Student: AsnC, a regulatory protein from Alphaproteobacteria, poses an awkward problem. The site pairs an exposed β-strand, where greasy and polar side chains alternate, with a helix that offers both leucine and charge. A binder has to satisfy the strand's backbone, cover the grease and answer the charges, all at once. These are the two sequences.

Target, AsnC: MDGIDQKIIATLRRNARASVSDLALELKISRSTVRSRMERLKSVGDILGYTVVLRGDVFEQPVRGIMMIKIEGKGTQRIVDHLNKMTEVTALHTTNGKWDLIMELGTDTLVHFDDVLRRIRLIDGISASETNLLLSTKRTNEARRNVMLD
Starting binder, 80 residues: MNERAWRRFLRAVEELLRAIRRYEEENGGDVDFYLVLRLSVDEDGRMTLKIFGEASDPRLRRLMRRHARRIRREFREAVR

Predicted starting complex, target first:
């Protein structure tokens, strides 16, 4: 992926509905170049798709957390498939070491968050979990050290 | 686990969240803090809670510490 591709992507991140003509004008390249680059970005999988971001997606999940789980046995894909169907699971990652999956969770209320944790822990094959409820409001990520609250 | 005690634990956490929001509103909105509540469940179903946090404003820090002590107390009762 080169500099022209990066500029196309940056423009589309601001406005996913930017036309071929808009991109060509802004980047000072031909429409045929834009068209071929966009087709390549899609075909090689650098652009997977486009979506709508709703107000609820941004403002109605004030309770957020990171949950790590340990899986016993061979059920990882089944558990991944289950977790991917839960709207409260906003990201899901495989890992190695002590934990097998790491997920990001978001809900509207703490009671709802607790319910989600219970439902996840009841999935067959999960043997242990650790959940960090994240309660942070700041302009920059300058928190550098965890301090136990005494 | 005692479900009634667990609901008291959740309410204690919720009260901290509300206290922080009120503090933010009274102090111009965007205060610098972080708070992590870590709940671990082991293979035997045993639950533990750890609370981490910091705030640049000493008054907010004291408020967070007061609530954290209460949250830990309610948690211990809930998982006894």

Tutor: Keep one caution in mind: the structures are models, and every change in binding is a prediction, not a measurement. Each variant is compared with the running best, and only one predicted to bind better replaces it. In the starting model, the binder's helix 1 lies by target residues L110 and D114, while its strand 1 pairs with the target strand from S127 to L135.

Student: I'll begin on strand 1. R38 forms a salt bridge with the target's E130, hydrogen-bonds to N132 and lies against both. So if I introduce R38Y, does binding go down?

Tutor: Yes, it is predicted to drop, and by a large margin. The model gives no reliable placement for Y38, so its contacts can't be read. A likely reason is charge: tyrosine has no positive charge to offer E130.

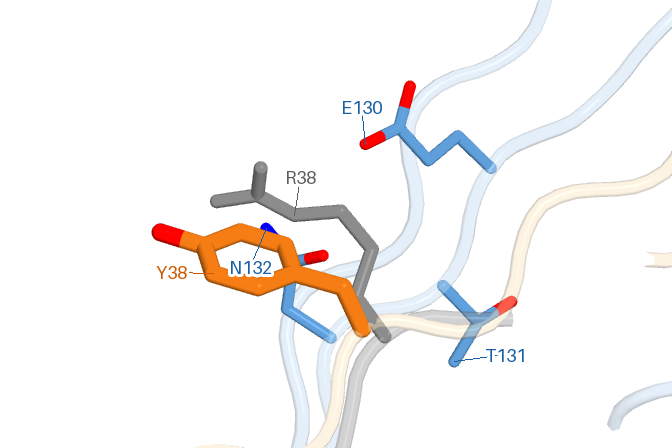
R38Y, with the old side chain in gray, the new one in orange and target residues E130, T131 and N132 in blue. Throughout, dashed lines are the polar contacts of just the one model drawn; the description keeps to bonds found in a majority of the models.

Student: Also on strand 1, L35 rests against the target's L135. Is the L35A variant a weaker or stronger partner for the target?

Tutor: Stronger, it appears from the prediction, so L35A is carried forward. A35 still meets L135, and the whole pose shifts. Binder L10 now reaches V111 and E24 hydrogen-bonds to S136, while V36 loses N132 and S40 loses its hydrogen bond to E130. Perhaps the smaller side chain lets the two surfaces settle differently, but the contacts don't prove it.

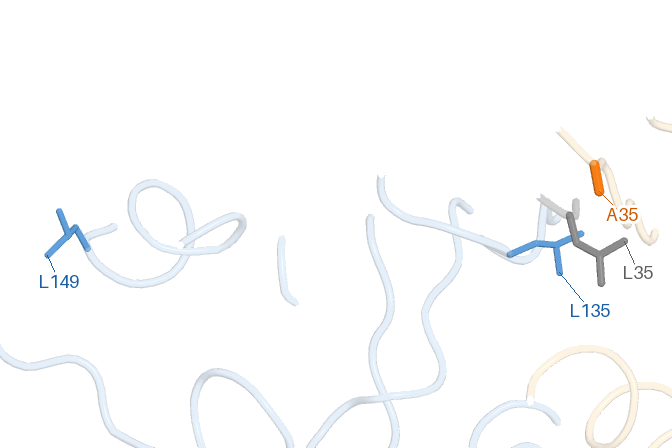
L35A on strand 1, with target residues L135 and L149.

Student: On helix 1, L10 now sits against the target's L110, V111 and D114. Tell me whether L10M leaves the binder binding the target better or worse than the running best.

Tutor: Worse, by prediction. M10 keeps L110 and D114 but loses V111. Methionine is also greasy, so the difference is probably one of shape: its longer, unbranched chain seems to fill this spot less well.

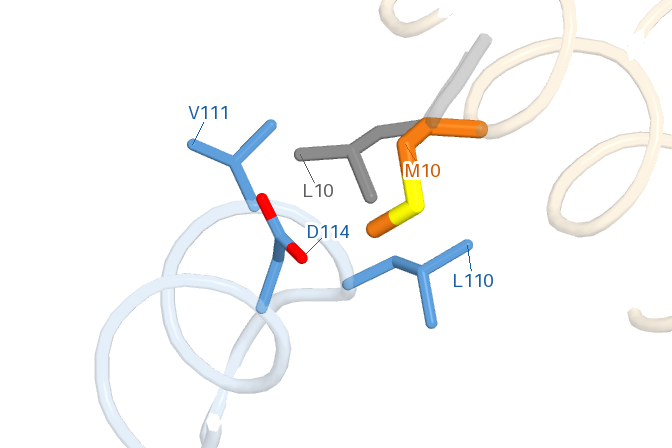
L10M on helix 1, with target residues L110, V111 and D114.

Student: E43 is in a loop. Its backbone hydrogen-bonds to the backbone of the target's S127, and it also touches that residue, but its negative charge sits near the target's E72. After E43L, how well does this binder bind?

Tutor: Probably less well than before, according to the prediction. L43 keeps both contacts with S127 and removes the like charge near E72, so the contacts don't explain the loss. Relieving an apparent repulsion is not always a gain.

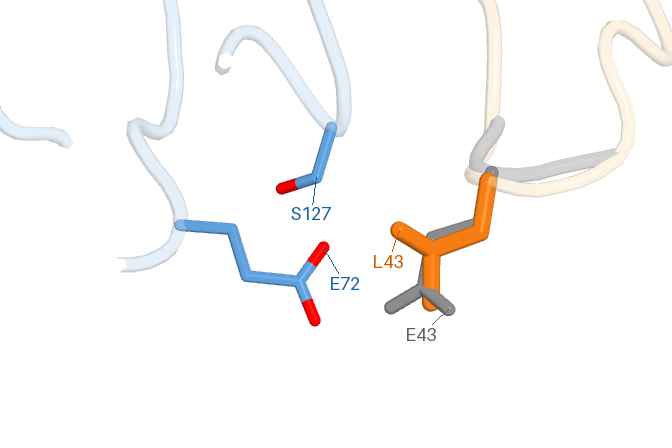
E43L in the loop after strand 1, with target residues E72 and S127.

Student: Back to R38, which still has its salt bridge to E130 and its hydrogen bond to N132. Is R38W expected to increase the affinity of the binder for the target?

Tutor: No; a large decrease is expected. W38 hydrogen-bonds to E130 and lies against both E130 and N132, but the salt bridge and the hydrogen bond to N132 are gone. The backbone bond between E43 and S127 is lost too. As with tyrosine, the missing positive charge is the likeliest reason.

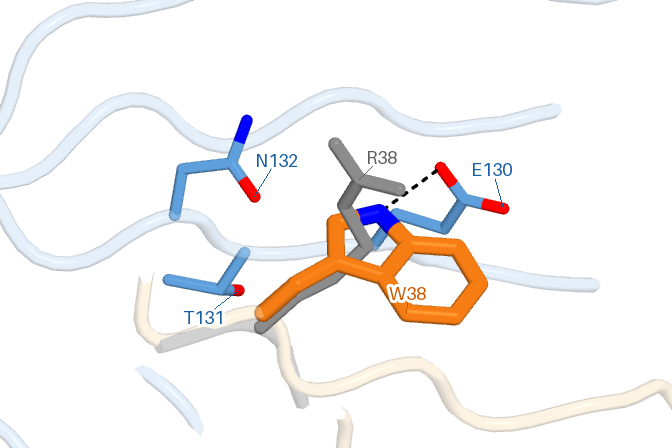
R38W on strand 1, with target residues E130, T131 and N132.

Student: E74 is on helix 2 and has no steady contact with the target. True or false: the E74R variant would outperform the running best in binding the target.

Tutor: False; the two are predicted to tie. R74 makes no steady contact either, so even a reversal of charge seems to matter little this far from the interface.

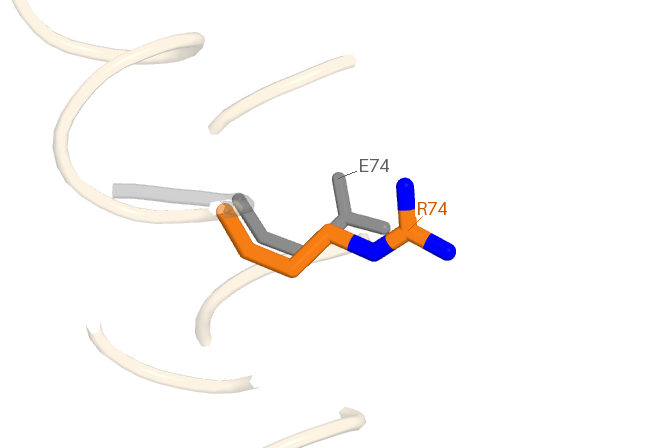
E74R on helix 2, with no target residue close enough to be drawn.

Student: M1, at the flexible start of the chain, only grazes the target's R118. If I introduce M1V, does binding go down?

Tutor: No, it is predicted to hold steady. V1 has no lasting contact with the target, and the brush with R118 was probably worth little.

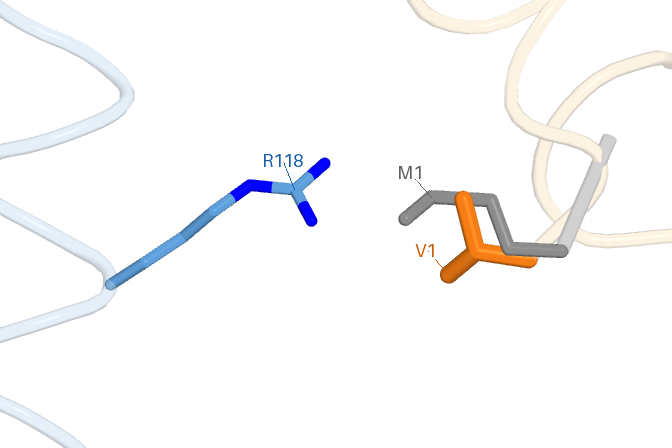
M1V at the start of the binder, with target residue R118.

Student: L17, on helix 1, covers the target's L133 and L135. Is the L17A variant a weaker or stronger partner for the target?

Tutor: Apparently neither, by prediction. A17 has no steady contact. Elsewhere, V36 regains N132 and S40 regains its hydrogen bond to E130, while E24 loses S136 and E43 loses its backbone bond to S127. Those gains and losses may roughly cancel.

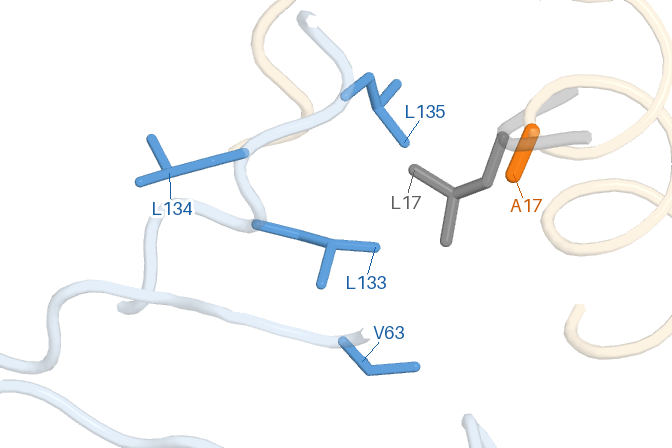
L17A on helix 1, with target residues V63, L133, L134 and L135.

Student: E14, also on helix 1, lies against the target's L110. Tell me whether E14F leaves the binder binding the target better or worse than the running best.

Tutor: Worse, the prediction says. You might expect a greasy ring to suit a leucine, yet F14 only skims L110. The ring is probably too bulky to be placed well here.

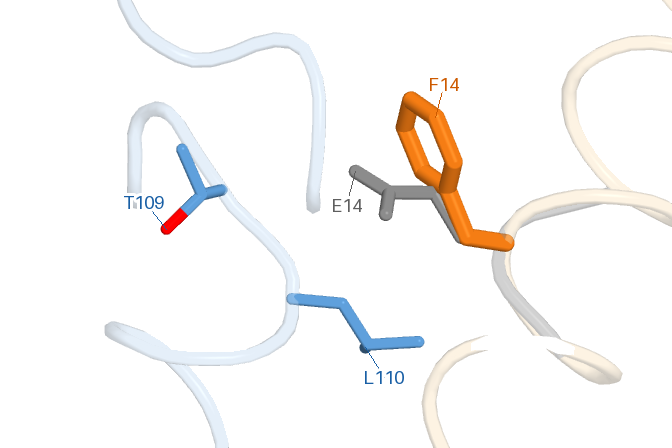
E14F on helix 1, with target residues T109 and L110.

Student: L10 again, still against L110, V111 and D114. After L10F, how well does this binder bind?

Tutor: Probably much less well than before, on this prediction. F10 keeps L110 and D114 but loses V111, just as methionine does. L17 also trades L133 for L110. A wide, rigid ring seems to fit even less well than methionine's flexible chain.

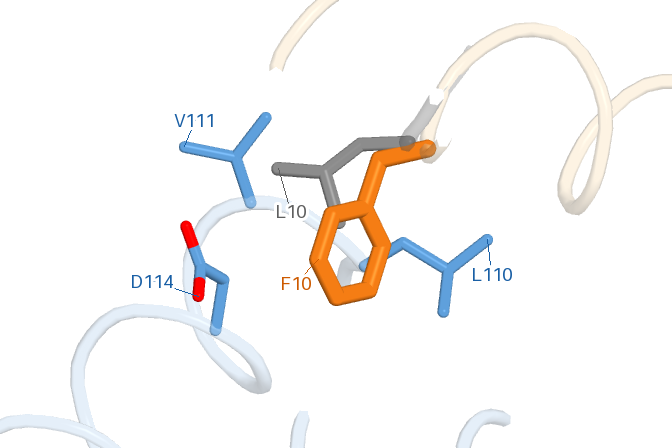
L10F on helix 1, with target residues L110, V111 and D114.

Student: F33, in the loop before strand 1, rests on the target's S136. Is F33D expected to increase the affinity of the binder for the target?

Tutor: Yes, an increase is expected, and F33D joins L35A in the running best. D33 lightly touches K138, and its negative charge may suit that lysine better than a greasy ring suits S136. Around it, L16 reaches L135, A35 forms a backbone bond with L135, and V36 meets N132. In exchange, L17 loses L133 and V31 loses its backbone hydrogen bond to K138.

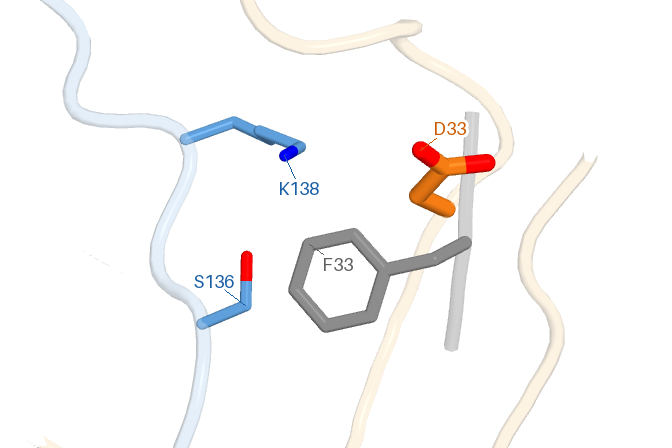
F33D in the loop before strand 1, with target residues S136 and K138.

Student: L37, on strand 1, pairs backbone to backbone with the target's L133 and covers its side chain. True or false: the L37Y variant would outperform the running best in binding the target.

Tutor: False; it is predicted to underperform. Y37 keeps both contacts with L133, but the surroundings change. L16 loses L135, A35 loses its backbone bond there, and E24 loses a salt bridge with K138. L17 regains L133, and D30 forms its own salt bridge with K138. Tyrosine's extra size may be what disturbs the neighbors.

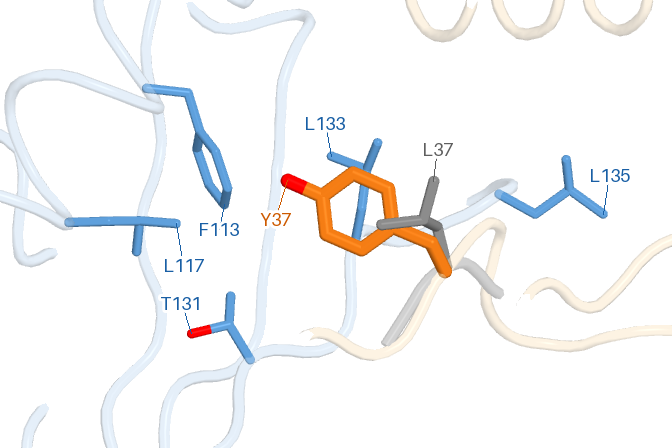
L37Y on strand 1, with target residues F113, L117, T131, L133 and L135.

Student: A35 now has both a backbone bond and side-chain contact with the target's L135. If I introduce A35E, does binding go down?

Tutor: Yes, a drop is predicted. E35 merely brushes L135, and E24 loses its salt bridge with K138. E14 gains a hydrogen bond to the backbone of L110 and L17 regains L133, but that doesn't appear to be enough. A charged side chain is probably a poor neighbor for a leucine.

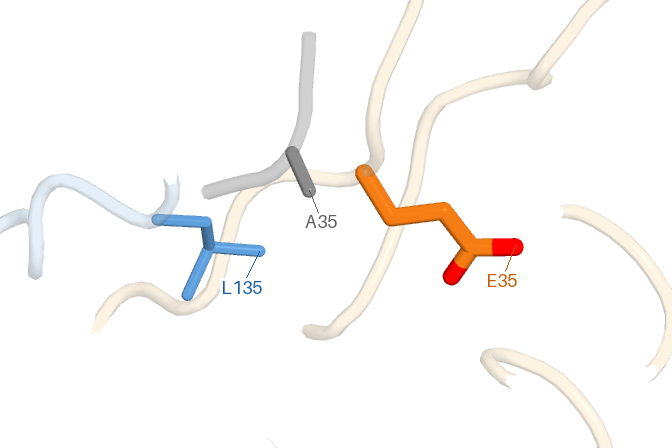
A35E on strand 1, with target residue L135.

Student: S40, further along strand 1, lightly touches the target's S129 and E130. Is the S40R variant a weaker or stronger partner for the target?

Tutor: Apparently neither, by prediction. R40 forms a salt bridge with E130 but also brings its positive charge close to K98. The attraction and the repulsion may offset each other.

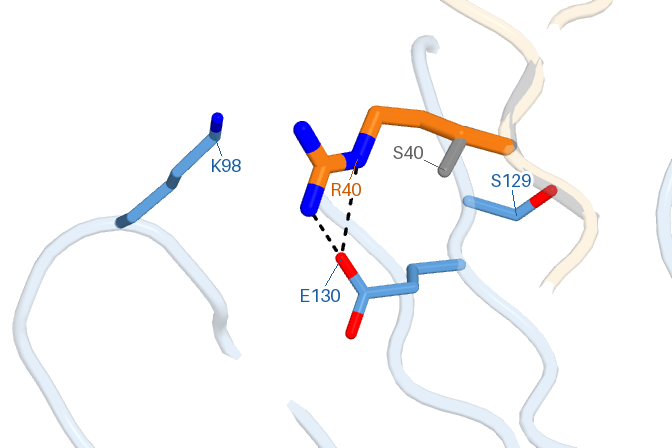
S40R on strand 1, with target residues K98, S129 and E130.

Student: V41 lies against the target's R121, and its backbone bonds to that of S129. Tell me whether V41N leaves the binder binding the target better or worse than the running best.

Tutor: Neither; binding is predicted to be about equal. N41 keeps both contacts and adds a hydrogen bond to S129. Polar groups like these can also bond to water, so the extra bond may gain little.

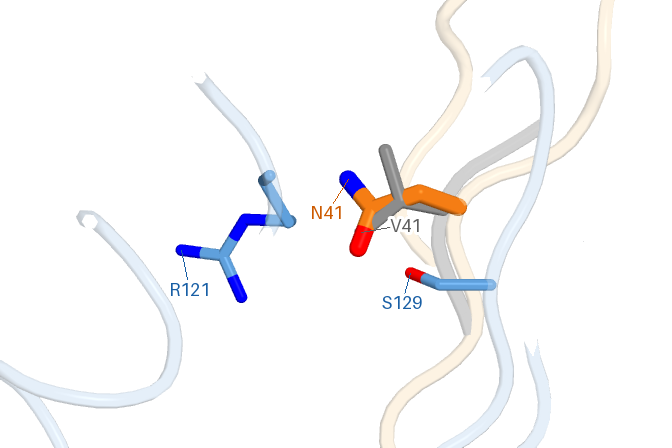
V41N on strand 1, with target residues R121 and S129.

Student: L17 now covers only L135. After L17Y, how well does this binder bind?

Tutor: Probably about as well as before, the prediction suggests. Y17 still covers L135 and hydrogen-bonds to the backbone of the target's P62. But R21 loses its own bond to that backbone, and L37 loses its contact with L133. One polar contact seems simply to replace another.

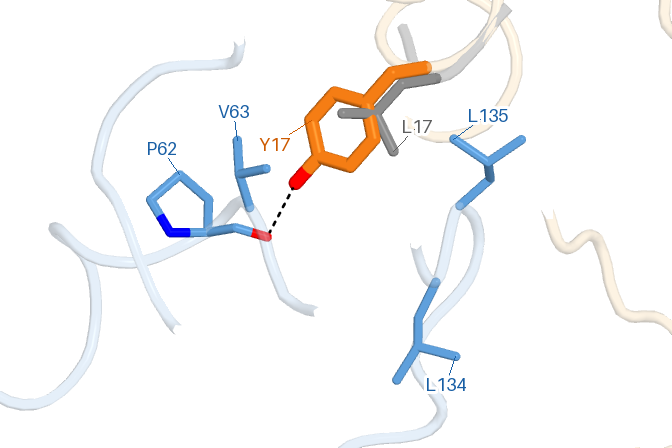
L17Y on helix 1, with target residues P62, V63, L134 and L135.

Student: E14 now only skims L110. Is E14Y expected to increase the affinity of the binder for the target?

Tutor: No; a decrease is expected. Y14 touches L110 just as lightly, so the contacts show no clear cause. Since phenylalanine is also predicted to do worse here, an aromatic ring looks like the shared problem.

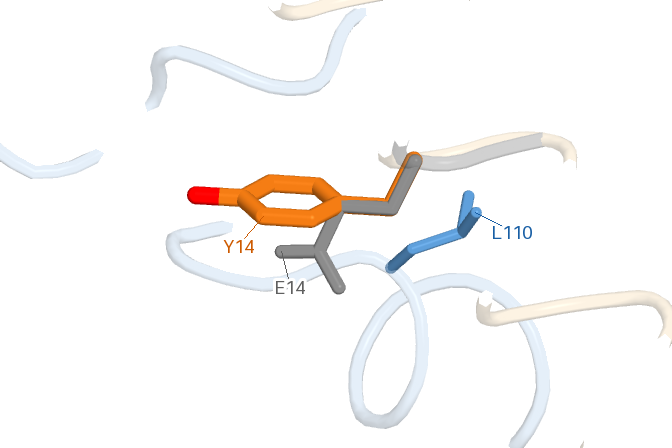
E14Y on helix 1, with target residue L110.

Student: Let me return to L17A, this time with F33D in place and L17 against L135. True or false: the L17A variant would outperform the running best in binding the target.

Tutor: False; the two are again predicted to tie. A17 only grazes L135, and R21 loses its hydrogen bond to the P62 backbone. Neither contact appears to carry much weight.

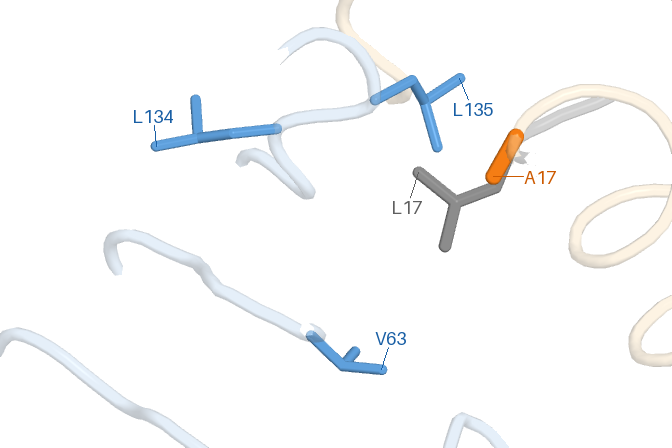
L17A in the background that includes F33D, with target residues V63, L134 and L135.

Student: So which design is the overall best?

Tutor: The one carrying L35A/F33D, which is predicted to bind far better than the start.

Final binder: MNERAWRRFLRAVEELLRAIRRYEEENGGDVDDYAVLRLSVDEDGRMTLKIFGEASDPRLRRLMRRHARRIRREFREAVR

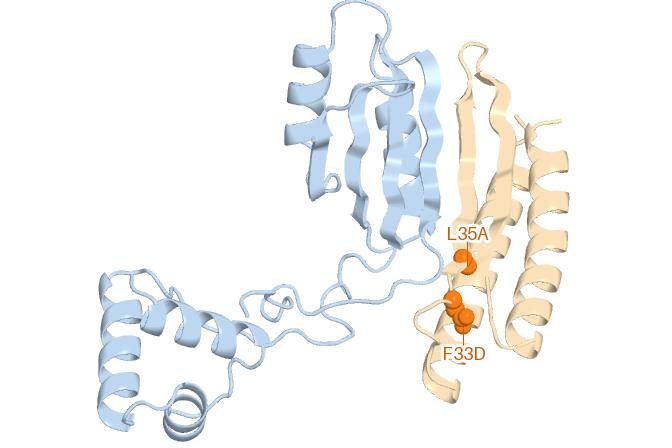
The whole final complex, with the target in pale blue, the binder in pale orange and the side chains that differ from the start as orange spheres.

Student: What does this target want from a binder, then?

Tutor: The predictions favor a few well-matched positions. At 38, keep arginine: E130 and N132 call for a positive charge that can also hydrogen-bond, and both aromatic replacements do much worse. At 10, keep leucine: the surface formed by L110, V111 and D114 seems to want its compact, branched shape, not methionine or phenylalanine.

Student: And at the end of the target strand?

Tutor: Opposite L135, position 35 favors small, greasy alanine over either leucine or glutamate. At 33, aspartate near K138 is favored over phenylalanine. Leucine at 37 suits L133 better than tyrosine does, though that rests on one variant.

Student: What should I avoid?

Tutor: Aromatic rings at 14, and leucine in place of E43, though the contacts don't explain that second case. Positions 1, 17, 40, 41 and 74 look tolerant of the changes tried, so a new contact there isn't necessarily a gain. E3 with R118, W6 with D114, and E24 with S136 and K138 also look useful in the final model, but no mutation tests them directly.